The target is a NUDIX domain protein from Eubacteriales. The site lies mainly on its β-strands and neighbouring loops, where aromatic and aliphatic side chains mix with charged ones.

Target sequence: MELRDHQGLTAEEFLKSYDAGKFERPSVTVDTAIFTITGDDEVNQRNLSNRELQVLLIKRGGHPFLGQWALPGGFVNPAEDIDQAAVRELKEETNLDCSYMEQLYTWGEVNRDPRTRVISISYLALLDSTKFDIQAGDDAADAKWYTVKDTVLKKKKL

The starting design is a 64-residue helical minibinder: MSEEEFEEKLRKLVRKFRRIFDKYRKEYGIDVDISDRQLYDLAAAIFFNPSGGNNDKFTFLLFD

Computed backbone of the complex, before any changes:
Amino acid sequence: MELRDHQGLTAEEFLKSYDAGKFERPSVTVDTAIFTITGDDEVNQRNLSNRELQVLLIKRGGHPFLGQWALPGGFVNPAEDIDQAAVRELKEETNLDCSYMEQLYTWGEVNRDPRTRVISISYLALLDSTKFDIQAGDDAADAKWYTVKDTVLKKKKL
Amino acid sequence: MSEEEFEEKLRKLVRKFRRIFDKYRKEYGIDVDISDRQLYDLAAAIFFNPSGGNNDKFTFLLFD
């Protein structure tokens, strides 16, 4: 005997008539912060000032945001898992095959994206840059490792 | 966002980065010491991340 709800519907009967298009839904994106640490590995514990943290950025080849550097990422397709979307977008934008990532944070503030309601899920990976080619010609490359500077992120009150 | 809210979110992200980097060291043999300053810069970069859309502030905050 199948379970029936208060209207007499089985799960199959309910789902057959369900109209998902009736409700507005936020867009979902993923992005991946891929970092590497460069410098002399022999002195990494003794002289941290020789180490540089780098992040992988892509230069967008089309609109919107043509020519701007951004984290690899994009919208999640309806038929894919969010982890799959992160791996796919990374491969599509940078040609990196990175199947191990950590989910870092979910950005869900209502007005976070000025264009529309977007929920974003950020991933993080830390890779050894000596195992990947860094593109030559900074402005000509689709992808590039950028050094994370020691900045004073005291953008206070502005 | 208030300065207190911003600092709290940064500390939360820094703790998560420490956990992730510790996991990387244990599981993959990558022995990297990353300063607290670098972790705060990384956390701030994530806050200004141009995820899915555009955020020019990300590239201006992190690079020359």

All structures and binding effects here are model predictions, and experiments might show something different. Each trial mutates the working design, the best binder so far.

## Trial 1

What does S51F+L62F do to the starting design?

Predicted affinity is about the same, so neither mutation is kept. In a shifted pose, position 51 on helix 2 leaves target D31 for a patch around target P64 and F65, while loop residue F62 reaches target Y146. The added aromatic packing brings no net benefit.

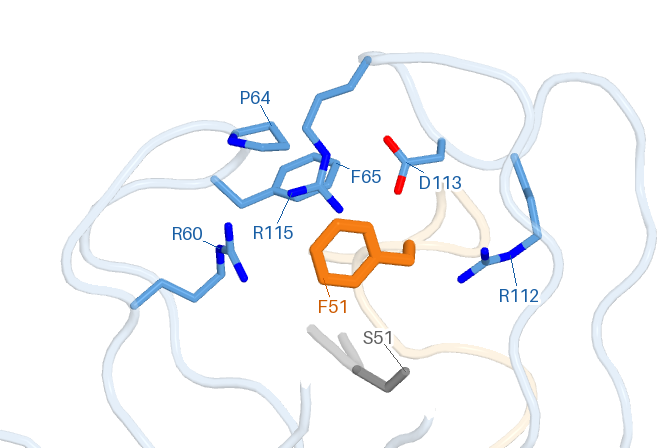
S51F near target P64, F65 and R112, with the old binder laid onto the new pose (old side chain gray, new orange, target residues blue). These views use one predicted model apiece and draw its polar contacts as dashes; only those that persist from model to model count as bonds in the text.

## Trial 2

How does K23R fare on helix 1?

It is expected to leave affinity unchanged and is set aside. The pose shifts, and arginine loses lysine's packing against target E102 but preserves the salt bridge, which either positive side chain can supply.

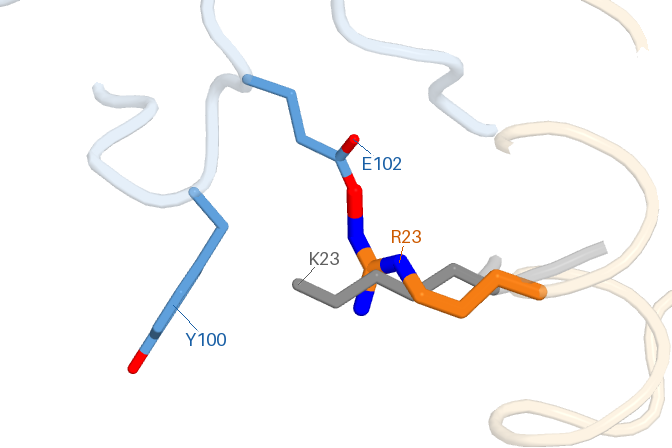
K23R beside target Y100 and E102.

## Trial 3

What happens with K23R+R37N+P50N+F63T?

This is a better predicted binder and becomes the working design. The pose shifts. On helix 2, where P50 had no steady contact, N50 hydrogen-bonds to target D31, R112 and S122, a polar cluster suited to an amide that both donates and accepts. N37 settles against target D150, and R23 retains the salt bridge. T63 gives up packing on target Y146 but pairs its backbone with target T147. N50 is a plausible contributor, though only K23R has been tested alone.

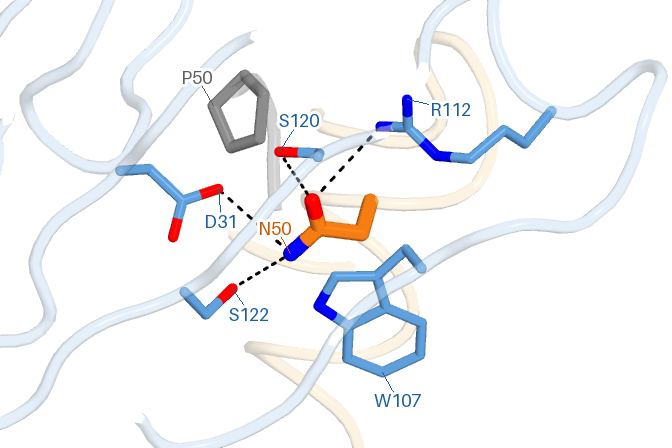
P50N among target D31, R112 and S122, with the old binder laid onto the new pose.

## Trial 4

Does F21Y+D33E+F47L+D56N make a difference?

Expected affinity hardly moves, and the working design stays. Position 21 on helix 1 switches from target F35 to L126, while L47 still covers target W107. N56 rests against target Q68, and loop position 33 remains without a steady partner. These substitutions appear tolerated as a group.

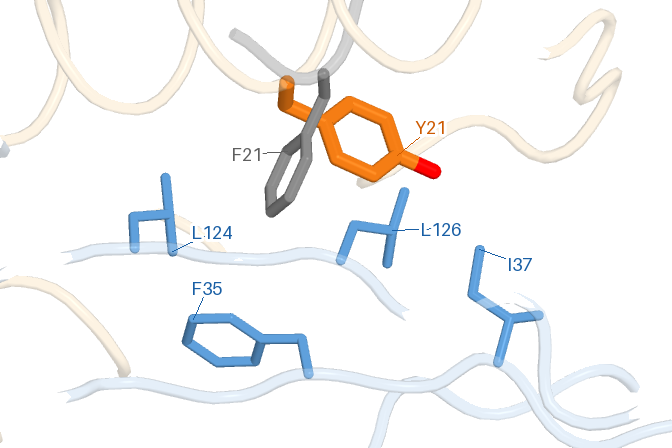
F21Y near target F35 and L126.

## Trial 5

What comes of I20F+N55D?

The pair is expected to enhance affinity and is carried forward. I20, on helix 1, touched target E102 and L124; the phenyl ring also reaches target Y100, A125 and L126. Meanwhile, position 55 on helix 3 loosens its contact with target Q68. Fuller coverage of a largely hydrophobic surface is the likelier explanation, although the mutations are not separated.

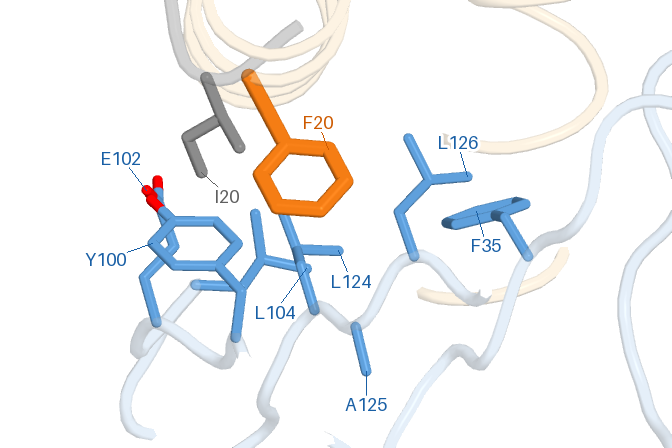
I20F with target Y100, E102, L124 and L126.

## Trial 6

How does K16R+F20M+D31E+F58S compare?

It is a much poorer predicted binder and is dropped. The pose shifts, M20 retains only target E102 and L124, and S58 on helix 3 loses the ring's packing against target L57 and L71. R16 adds a hydrogen bond to the backbone of target Q103, while binder position 31 stays peripheral. Removing both aromatic rings probably outweighs the new bond, but the blame cannot be apportioned.

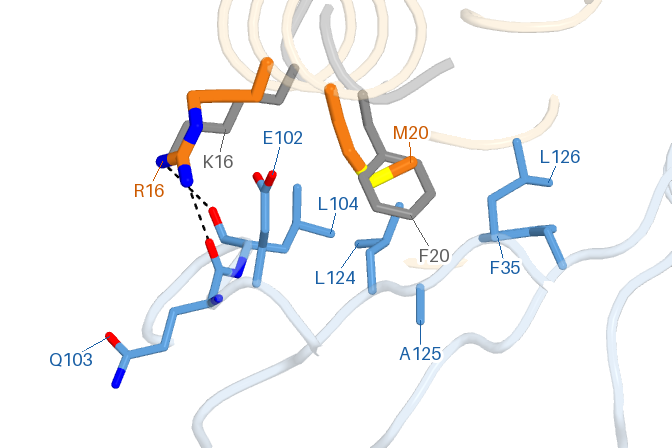
F20M and K16R near target E102, Q103, L104 and L124.

## Trial 7

What is the effect of F20V+L62F?

It is expected to reduce affinity, so the working design stands. Small, branched V20 reaches only target L124. F62 keeps leucine's contacts with target L57, Y146 and V148 and adds target V55. Since L62F was also part of a neutral pair in trial 1, the lost coverage at position 20 is the stronger suspect.

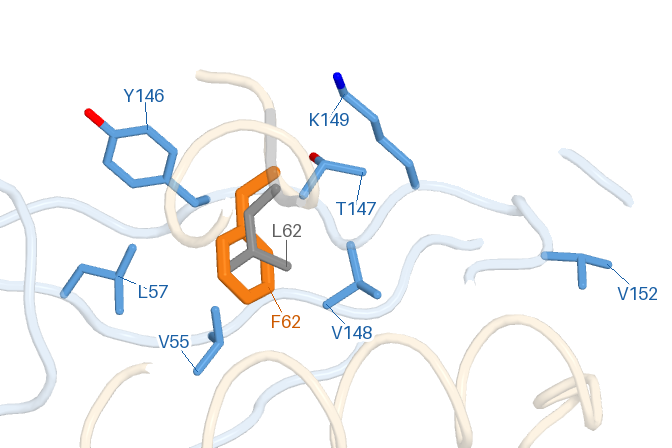
L62F among target V55, L57, Y146 and V148.

## Trial 8

What does F21N do on its own?

Predicted affinity falls sharply, and the mutation is rejected. F21 lay against target F35 and L53, whereas asparagine finds no steady partner. The pose shifts, and binder K9 and K12, farther along helix 1, lose their contacts too. A short polar amide suits this greasy patch poorly, which suggests that the ring anchors the helix.

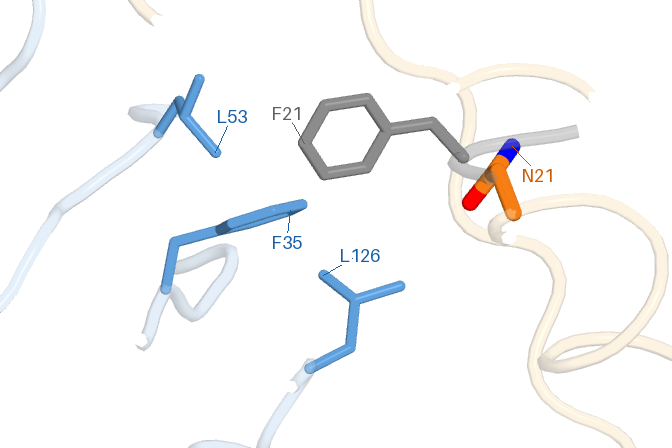
F21N near target F35 and L53.

## Trial 9

Does V32L matter in the loop after helix 1?

The result is an equally good predicted binder, and valine stays. Leucine still touches target I37 but no longer target R51. Either aliphatic side chain seems adequate here.

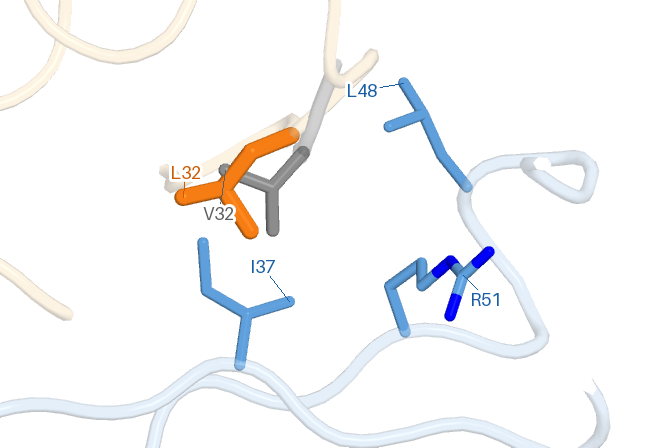
V32L beside target I37 and R51.

## Trial 10

Where does K9R+K12E+N37D+F60Y lead?

Expected affinity is essentially unchanged, and none is adopted. R9 preserves the salt bridge to target E109 and adds a hydrogen bond to target Y105, which position 12 still touches. Y60 gains packing on target L153 and K156. However, D37 puts a negative charge near target D150, and binder T63 loses its backbone pairing. Gains and losses may cancel.

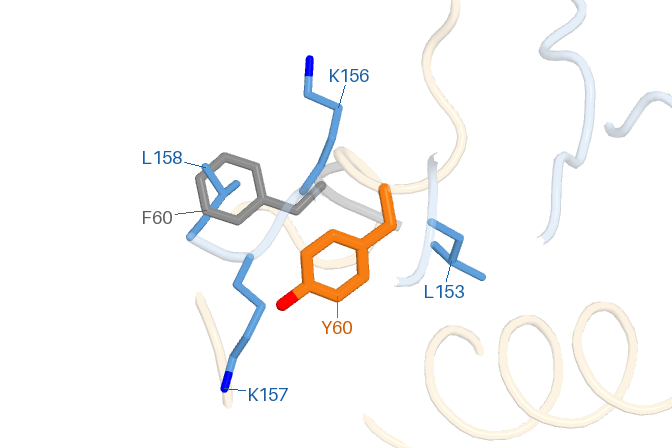
F60Y near target L153 and K156.

## Trial 11

What about I30A+D64Q, both in loops?

Predicted binding holds level, so the working design is retained. A30 loses contact with target R51. At the binder's tail, Q64 trades a salt bridge with target K144 and packing on target Y146 for contact with target K149. Neither original side chain appears essential.

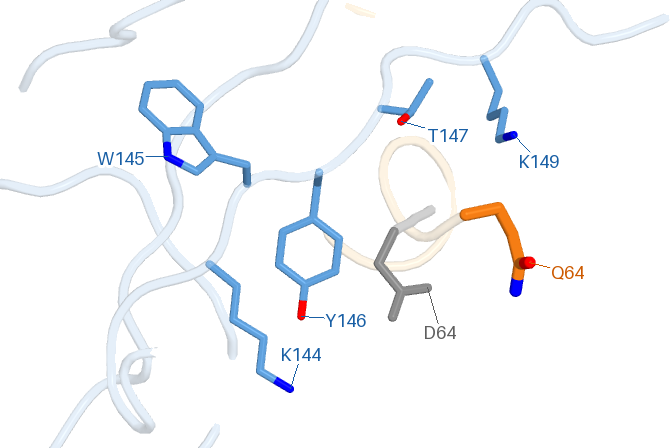
D64Q near target K144, Y146 and K149.

## Trial 12

What follows from K9I, early in helix 1?

This mutation is expected to enhance affinity and joins the working design. The salt bridge to target E109 disappears, and isoleucine lies against target Y105 and W107 instead. Covering these rings with a compact nonpolar side chain is probably worth more than an ion pair that must compete with water.

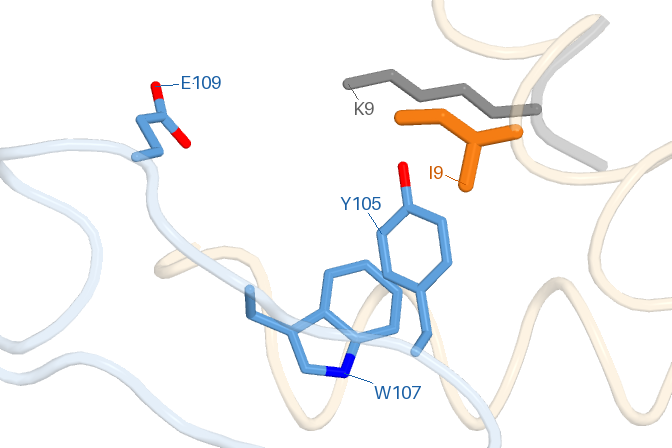
K9I with target Y105, W107 and E109.

## Trial 13

Does L42I change anything on helix 2?

Affinity is predicted to stay much the same, and leucine remains. Isoleucine keeps the contact with target F35 and adds target V148. The two isomers seem to fill this hydrophobic spot comparably.

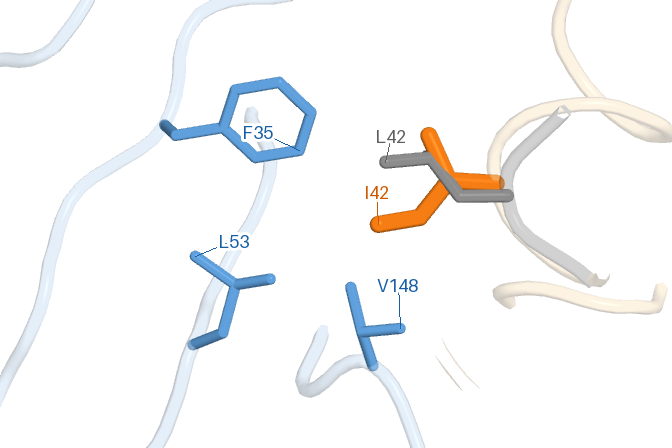
L42I near target F35 and V148.

## Trial 14

How does I9W+L13F+N37R+S51E turn out?

The combination is a poorer predicted binder and is discarded. W9 hydrogen-bonds to target Y105 and still touches target W107, while F13 meets the same partners as leucine did. R37 lies against target D150, and E51 brings a negative charge close to target E109. Repulsion there, or crowding by the larger rings, could explain the decline; neither is isolated.

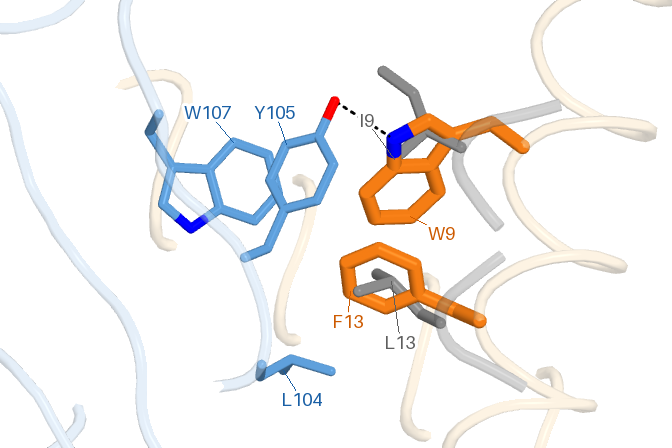
L13F and I9W beside target L104, Y105 and W107.

## Trial 15

What does D41A do on helix 2?

It yields a better predicted binder and is kept. Aspartate hydrogen-bonded to target T151, whereas alanine only grazes target V148, K149 and L153. Those local contacts do not explain the gain. Removing a negative charge near target D150 may help, as may a new salt bridge between binder E7 and target K155.

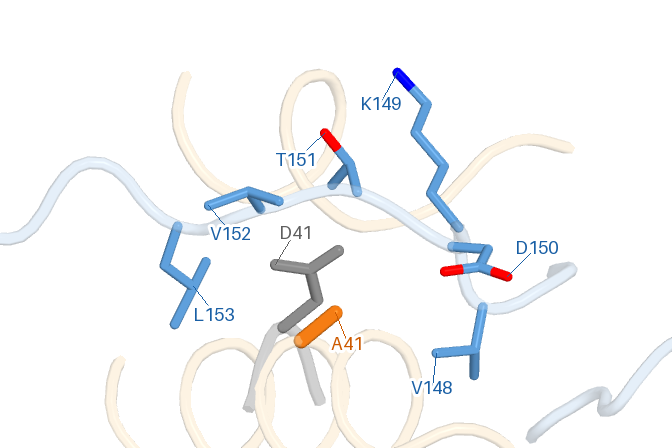
D41A near target D150, T151 and L153.

## Trial 16

What is the result of N49D on helix 2?

No real change in affinity is expected, and asparagine is retained. N49 hydrogen-bonds to target D31 and the backbone of target L71. Aspartate loses both bonds and sits near the like-charged target D31, touching target A70. That looks unfavorable, so the contacts leave the neutral outcome unexplained.

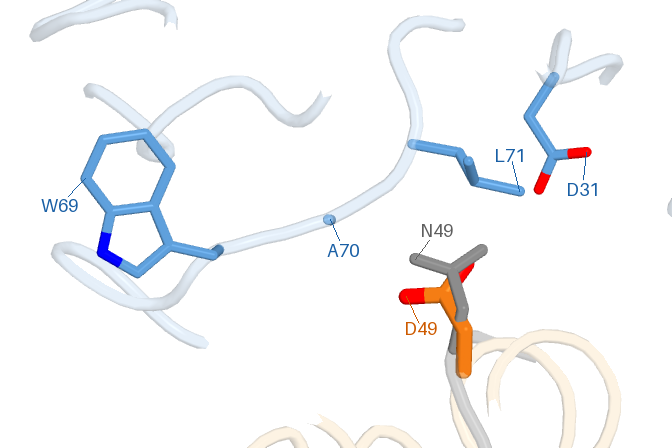
N49D near target D31, A70 and L71.

## The resulting design

The best design overall comes from trial 15 and carries K9I+I20F+K23R+R37N+D41A+P50N+N55D+F63T. It is a far better predicted binder than the start, with a confidently modelled interface.

Final sequence: MSEEEFEEILRKLVRKFRRFFDRYRKEYGIDVDISDNQLYALAAAIFFNNSGGNDDKFTFLLTD

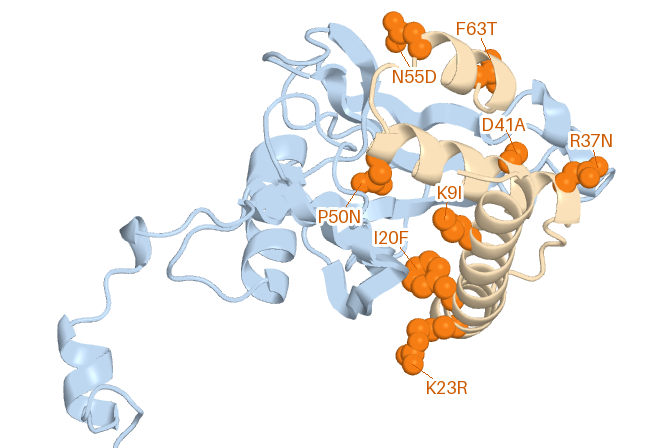
The final complex, with the target pale blue, the binder pale orange and side chains that differ from the start as orange spheres.

## What this target wants

The predictions favor a hydrophobic face on helix 1. Binder position 21 needs a large, mostly nonpolar side chain over target F35 and L53, and phenylalanine at 20 spans the surface around target Y100, L124 and L126. Isoleucine at 9 is preferred to lysine against target Y105 and W107. Binder L13, F17, L42, F47 and L62 supply further packing.

Elsewhere, the predictions favor alanine over aspartate at binder position 41. Asparagine at 50, facing target R112 and S122, and backbone pairing between binder T63 and target T147 also feature, though their individual value is untested.

The clearest thing to avoid is a small polar residue at binder position 21. Shrinking 20 or 58, or placing a negative charge at 51, accompanies poorer predicted binding, though only in combination with other mutations. Extra contacts alone do not guarantee a predicted gain.